# Designing a nanobody against a YdeI/OmpD-associated protein

The target is a YdeI/OmpD-associated family protein from Thermocaproicibacter melissae, possibly a single domain of it. The site is largely helical and mixes charged, polar and aromatic side chains.

Target sequence: MMDDKKKSGAELPIGLMMSLAMNPDAMKNFSQLDDEKQSSVIRYIESANTGDEARTRIGDAVDELSKGNIQFFG

Starting nanobody: QVQLVESGGGLVQAEGSLRLSCLVSGDVFSINYMGWYRQAPGKQREFVARITSDGDTAYADSVRGRFTISKDNSKKTLYLQMGSLQPEDTAVYYCRLFGTESYWGQGTQVTVSS

In silico complex, binder last:
């Protein structure tokens, strides 16, 4: 039952939210993804083992999203 | 301080295979998260494949099913097994170590003749 209705900003890494807000192309491309693909981006970041790795993954995710490389996320 | 050195490129006929290696040396904590990119003449560098610390992989559609990314953490080495090569795969292939700073190798040329 862990439907993620309560996955508001608490489940979306705040660094991702801020980085998308600062990159219009990445924000546009992220917003156009279906729910499954958005979850793949979030899982990519949340699978990081350390805070430094998570920050790295956020940067890479935004960069790849801005280029339209959706396949990067699996 | 961190150096990535690609090897294994060369000239191969269409439908052939190559195995690329990327050795990571220097002051680096781990090679948990790496990828391969490529750049053909006159084109932008494009994503090929990446592998995460837990072994999760992702591939560009153009190579899915033909290329396999893998790594050996004990040897600090990233691999790309490339099969069923086509002339369109001709490019300089770069490895990338993700991190607070991204590190890139100098590249290895892969040329696929028809």
């Amino acid at each position: 039952m862990m439907d993620d209705k309560k996955k508001s900003g608490a489940e979306l890494p705040i660094g991702l939210m801020m980085s998308l807000a600062m990159n219009p192309d990445a924000m546009k491309n992220f917003s156009q993804l279906d729910d499954e693909k958005q979850s793949s981006v979030i899982r990519y970041i949340e699978s990081a083992n350390t805070g430094d790795e998570a920050r790295t993954r956020i940067g890479d995710a935004v960069d790849e999203l801005s280029k339209g490389n959706i396949q990067f996320f699996g | 301080q961190v150096q990535l050195v690609e090897s294994g490129g060369g000239l191969v006929q269409a439908e052939g295979s190559l195995r690329l290696s990327c050795l990571v040396s220097g002051d680096v904590f781990s090679i948990n998260y790496m990828g391969w990119y490529r750049q053909a003449p006159g084109k932008q560098r494009e994503f090929v494949a990446r592998i995460t610390s837990d072994g999760d992989t992702a591939y560009a559609d153009s190579v899915r099913g033909r290329f396999t990314i893998s790594k050996d953490n004990s040897k600090k080495t990233l691999y790309l097994q490339m099969g069923s090569l086509q002339p369109e795969d001709t490019a300089v292939y770069y490895c990338r170590l993700f991190g607070t700073e991204s590190y890139w190798g100098q590249g290895t040329q892969v040329t696929v003749s028809s």

Every structure and outcome here is a computed prediction, untested by experiment. Numbering is sequential along each chain, not by an antibody scheme. Each round makes replacements in the nanobody and compares the result with the incumbent, the best design so far.

## Round 1

Q: What does p.Tyr33Phe + p.Ser53Lys + p.Phe98Ser do to the starting design?

A: Predicted affinity rises sharply, making this the incumbent. The start has no reliable binding pose. Now Phe33 (CDR1) rests against target Asp60 and Phe72, Lys53 (CDR2) forms a salt bridge with target Glu53, and Ser98 (CDR3) hydrogen-bonds to target Asp60. The polar newcomers seem suited to these acids, though the three replacements share the credit.

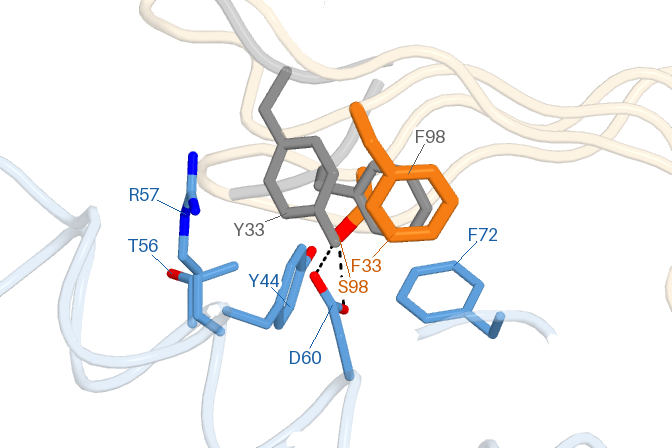
Close-up of p.Tyr33Phe + p.Phe98Ser with target Asp60 and Phe72, showing old side chains gray, new ones orange and target residues blue. Here and below, any dashes link polar atoms that lie close in one sampled model; the text goes by what most predictions agree on, which may be fewer bonds.

## Round 2

Q: How does p.Ser30Asn in CDR1 fare?

A: Predicted affinity is essentially unchanged, so Ser30 stays. Neither side chain makes steady contact with the target.

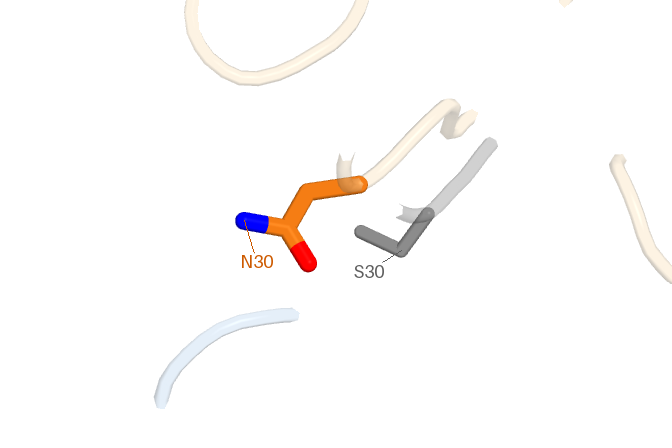
Close-up of p.Ser30Asn, with no target residue near enough to draw.

## Round 3

Q: What follows from p.Ser98Tyr?

A: The variant is predicted to bind far more weakly and is dropped. Ser98 hydrogen-bonds to target Asp60, whereas tyrosine leaves no dependable pose. Both carry a hydroxyl, so the ring's bulk is the likely problem.

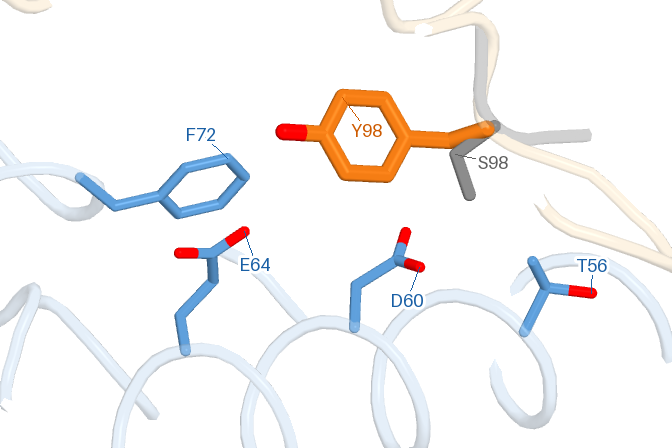
Close-up of p.Ser98Tyr laid onto the incumbent's pose, with target Thr56, Asp60, Glu64 and Phe72.

## Round 4

Q: What about p.Phe33Tyr + p.Ser98Phe?

A: Restoring these starting residues is expected to hurt greatly, so the incumbent stands. The pose shifts: Phe98 takes over the packing against target Asp60 and Phe72 but cannot supply serine's hydrogen bond, while Tyr33 moves to target Arg57. Binder Thr100 gains a backbone hydrogen bond to target Thr56, but binder Asn32 loses target Arg57 and binder Arg96 loses its salt bridge to target Asp63.

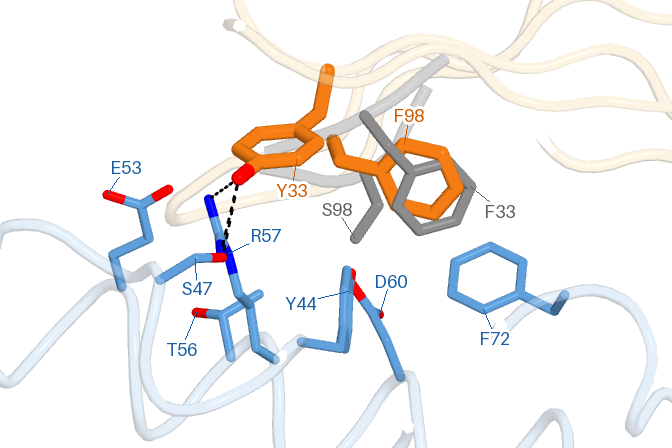
Close-up of p.Phe33Tyr + p.Ser98Phe with target Arg57, Asp60 and Phe72.

## Round 5

Q: How does p.Arg50Pro + p.Thr52Phe + p.Gly99Asn compare?

A: Predicted affinity falls steeply, and the set is discarded with no credible pose. In the incumbent, Arg50 (CDR2) lies against target Phe72 and hydrogen-bonds to its backbone, a bond proline cannot donate. Thr52 and Gly99 only graze target Tyr44 and Thr56, respectively. Any of the three replacements could contribute.

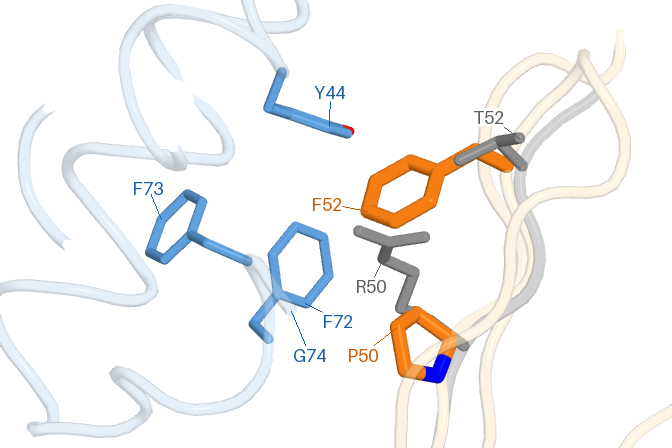
Close-up of p.Arg50Pro + p.Thr52Phe laid onto the incumbent's pose, with target Tyr44 and Phe72.

## Round 6

Q: What does p.Asn32Ser in CDR1 do?

A: It is predicted to bind much more tightly and becomes the incumbent. Asparagine packs against target Thr56 and Arg57; serine keeps the Thr56 contact and adds a hydrogen bond to target Asp60. Binder Ser30 and Thr52 also settle against target Asp52 and Tyr44, respectively, suggesting that the shorter side chain allows a closer fit.

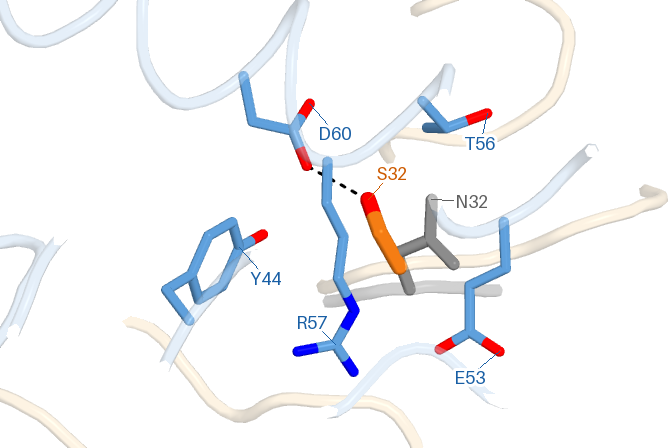
Close-up of p.Asn32Ser with target Thr56, Arg57 and Asp60.

## Round 7

Q: What comes of p.Ser30Glu + p.Lys53Gly + p.Gly99Trp?

A: The combination is expected to hurt badly and is not kept. No reliable pose emerges. Glu30 brings negative charge where serine touches target Asp52, Gly53 cannot form the salt bridge to target Glu53, and Trp99 adds bulk near target Thr56. Each is a plausible cause.

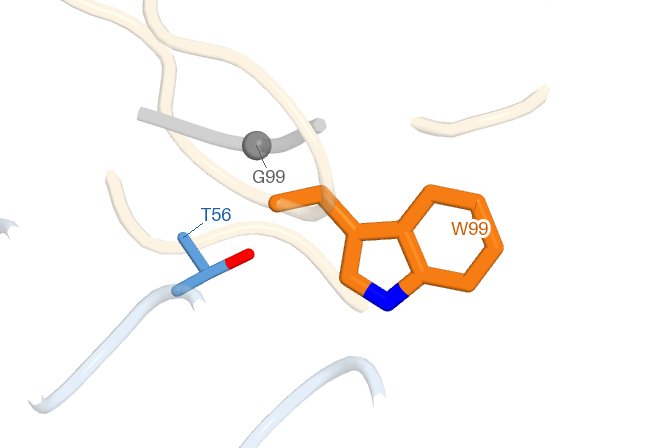
Close-up of p.Gly99Trp with target Thr56.

## Round 8

Q: How does p.Tyr59Pro in CDR2 fare?

A: Predicted binding holds level, and Tyr59 remains. Both residues merely brush target Gln71, so this side chain probably adds little to the interface.

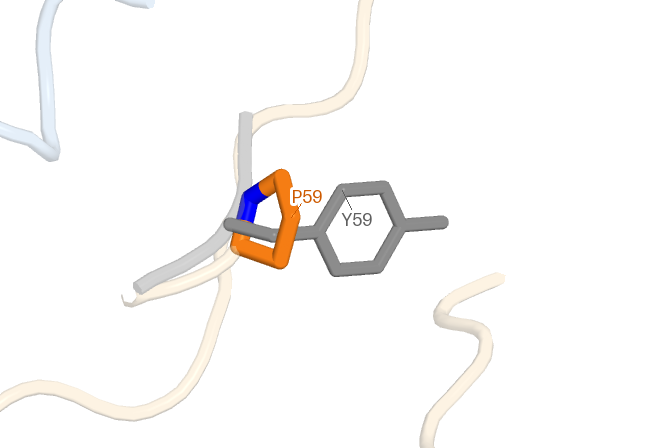
Close-up of p.Tyr59Pro, with no target residue near enough to draw.

## Round 9

Q: What is the effect of p.Phe33Ile + p.Thr52Ile?

A: Predicted affinity falls a long way, so the pair is dropped. Ile33 keeps target Asp60 but loses target Phe72, while Ile52 only skims target Tyr44 and Arg57 instead of packing on Tyr44. Binder Ser30 loses target Asp52, and binder Ser32 loses its hydrogen bond to target Asp60. Shape apparently matters more than hydrophobicity alone.

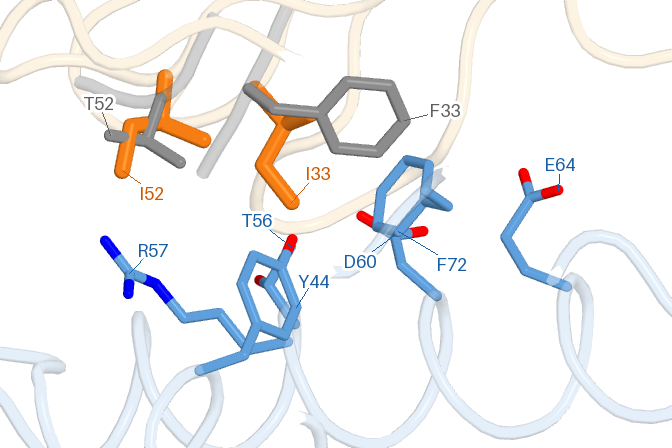
Close-up of p.Phe33Ile + p.Thr52Ile with target Tyr44, Arg57, Asp60 and Phe72.

## Round 10

Q: What about p.Ser32Thr + p.Ser102Lys?

A: Predicted affinity rises, and both replacements enter the incumbent. Thr32 keeps serine's contacts with target Thr56 and Asp60 and adds packing against target Arg57. Lys102 (CDR3) forms a salt bridge with target Asp60, where serine had no steady partner. Together these gains seem to outweigh two lost contacts: binder Ser30 with target Asp52, and binder Arg96's salt bridge with target Glu64.

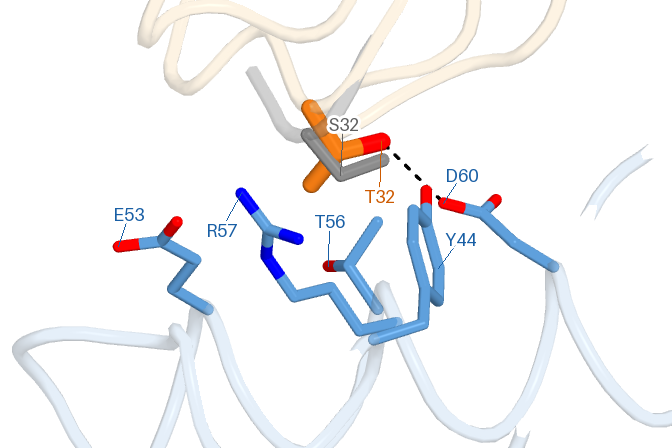
Close-up of p.Ser32Thr with target Thr56, Arg57 and Asp60.

## Round 11

Q: What does p.Asp54Asn in CDR2 do?

A: Predicted affinity hardly moves, and Asp54 stays. Its salt bridge with target Arg57 gives way to faint contact with target Ser47 and Arg57, suggesting that the charge pair contributes little.

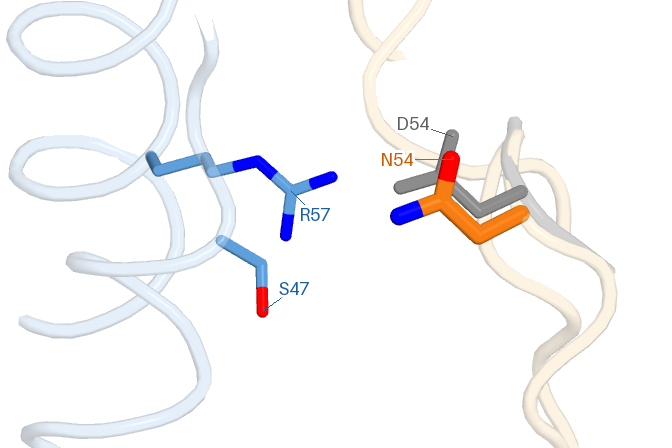
Close-up of p.Asp54Asn with target Ser47 and Arg57.

## Round 12

Q: How does p.Arg50Leu + p.Ala58Leu + p.Arg96Tyr compare?

A: This variant is predicted to bind much more weakly and is set aside, lacking a trustworthy pose. It removes both Arg50's hydrogen bond to the target Phe72 backbone and Arg96's salt bridge to target Asp63. It also enlarges Ala58, which lightly touches target Gln71, Phe72 and Gly74. These effects cannot be separated here.

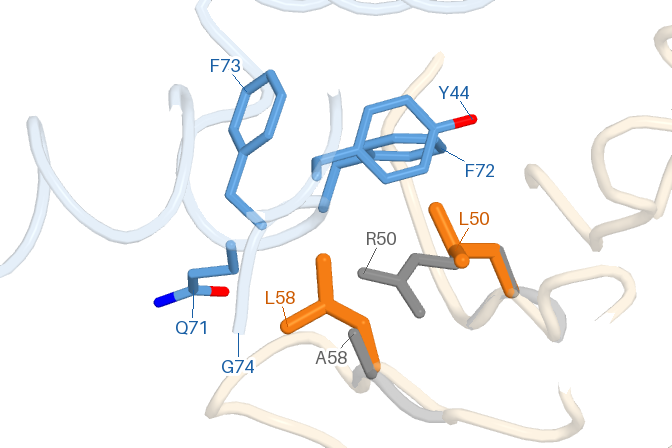
Close-up of p.Arg50Leu + p.Ala58Leu laid onto the incumbent's pose, with target Gln71, Phe72 and Gly74.

## Round 13

Q: What follows from p.Arg96Leu + p.Gly99Ala in CDR3?

A: Predicted binding is about the same, so the incumbent stands. Leu96 gives up the salt bridge to target Asp63 and finds no steady partner, while Ala99, like glycine, grazes target Thr56. Binder Lys102 now packs against target Asp63, perhaps compensating.

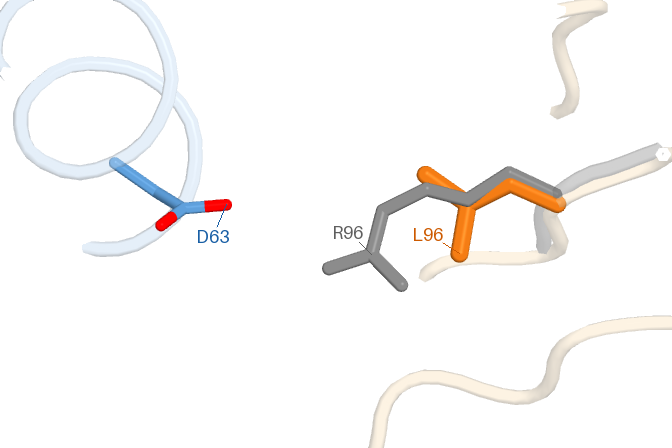
Close-up of p.Arg96Leu with target Asp63.

## Round 14

Q: What comes of p.Phe33Leu + p.Arg50Tyr + p.Gly99Leu?

A: Predicted affinity falls sharply, and none is retained. No convincing pose remains. Changing Phe33 and Arg50 together probably disrupts the grip on target Phe72, although a larger residue near target Thr56 could also interfere.

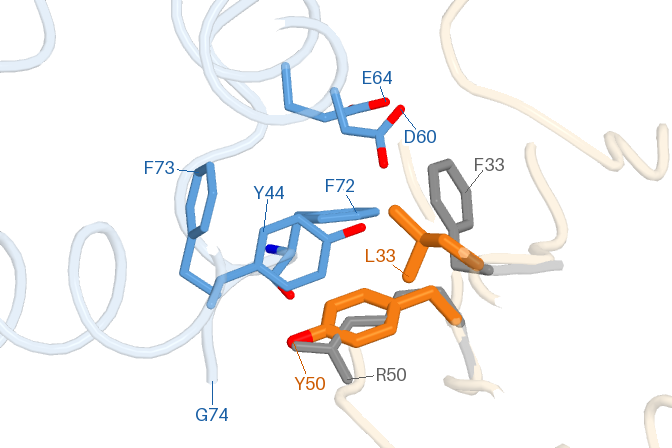
Close-up of p.Phe33Leu + p.Arg50Tyr laid onto the incumbent's pose, with target Asp60 and Phe72.

## Round 15

Q: How does p.Thr32Arg fare?

A: It is expected to hurt considerably, so Thr32 stays. Arginine only brushes target Thr56, losing threonine's packing and its hydrogen bond to target Asp60. Binder Lys102's salt bridge to that aspartate also disappears. Binder Arg50 gains target Tyr44 and binder Arg96 pairs with target Glu64, but the new side chain seems too long, despite the favorable charge nearby.

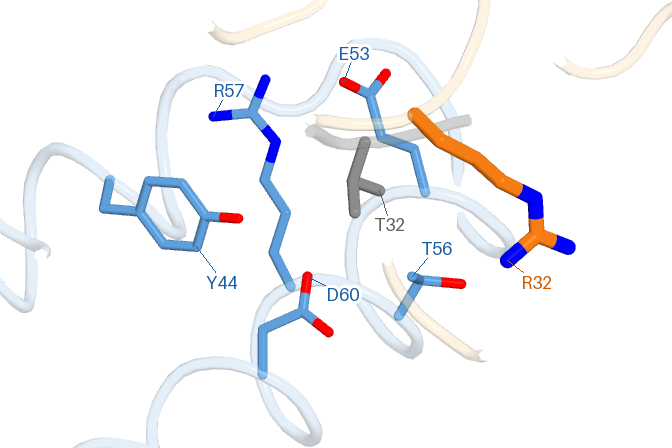
Close-up of p.Thr32Arg with target Thr56, Arg57 and Asp60.

## Round 16

Q: What is the effect of p.Arg50Gln?

A: The nanobody is predicted to bind far more weakly, so Arg50 is kept. This replacement alone leaves no dependable pose. Glutamine can donate hydrogen bonds, but being shorter and neutral, it probably cannot reproduce arginine's packing and backbone bond at target Phe72.

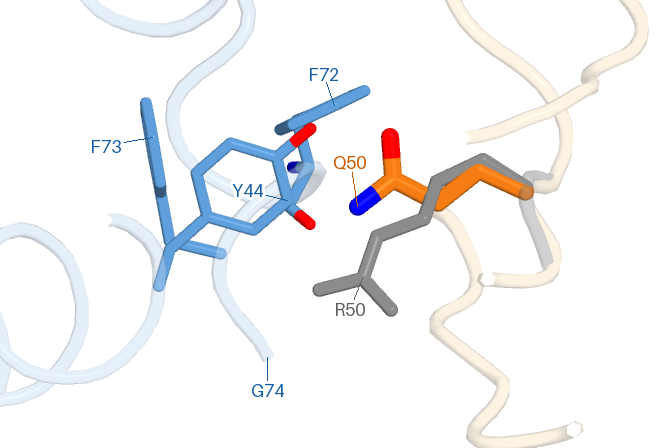
Close-up of p.Arg50Gln laid onto the incumbent's pose, with target Tyr44 and Phe72.

## Round 17

Q: What about p.Thr32Tyr + p.Gly99Ser?

A: Predicted affinity falls heavily, and the pair is dropped. Tyr32 lies against target Glu53 and Thr56, giving up threonine's contacts with target Arg57 and Asp60. Ser99 still only grazes target Thr56, and binder Ala58 gains packing on target Phe72. The lost contacts make tyrosine the likelier cause.

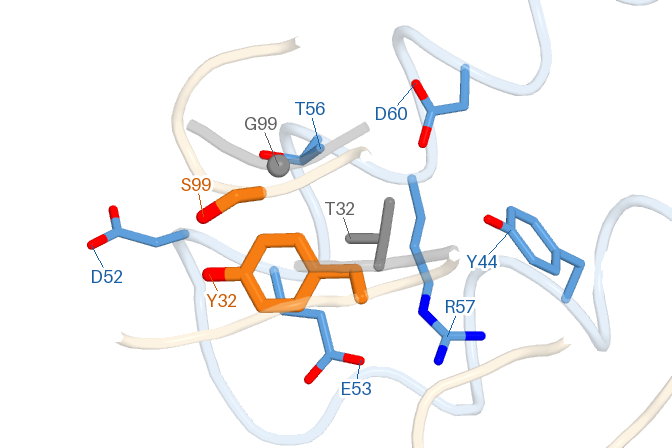
Close-up of p.Thr32Tyr + p.Gly99Ser with target Glu53, Thr56, Arg57 and Asp60.

## The best design

The round 10 design is best overall, predicted to bind far more tightly than the start through a confidently modelled interface. It carries p.Asn32Thr + p.Tyr33Phe + p.Ser53Lys + p.Phe98Ser + p.Ser102Lys.

Final nanobody: QVQLVESGGGLVQAEGSLRLSCLVSGDVFSITFMGWYRQAPGKQREFVARITKDGDTAYADSVRGRFTISKDNSKKTLYLQMGSLQPEDTAVYYCRLSGTEKYWGQGTQVTVSS

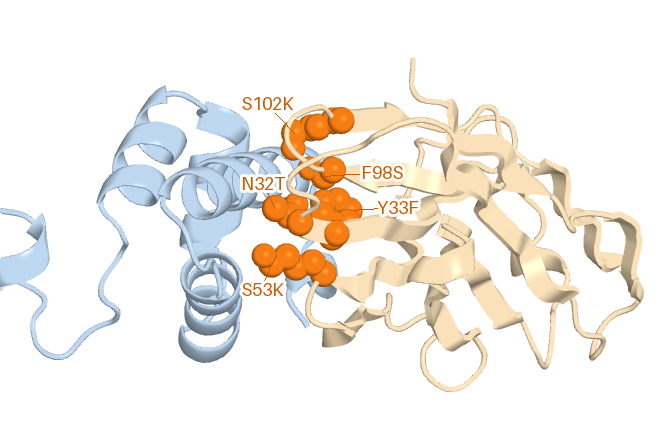
The whole complex, with the target pale blue, the nanobody pale orange and side chains that differ from the start as orange spheres.

## What this target wants

The predictions favor a binder built around target Asp60 and Phe72. Asp60 takes hydrogen bonds from small hydroxyl side chains at binder positions 32 and 98, plus a salt bridge from Lys102. Phe72 is held by binder Phe33 and Arg50, with framework Phe47 alongside.

Around these, binder Lys53 pairs with target Glu53 and binder Thr52 packs on target Tyr44. Framework Tyr37 and Asp61 hydrogen-bond to target Glu64 and Gln71, respectively, though neither was varied. The salt bridges from binder Asp54 and Arg96 appear dispensable.

The predictions argue against bulky side chains at binder positions 32 and 98 and against replacing Arg50. Phe33 and a small residue at 99 also look safest, although their alternatives were tried only alongside other replacements.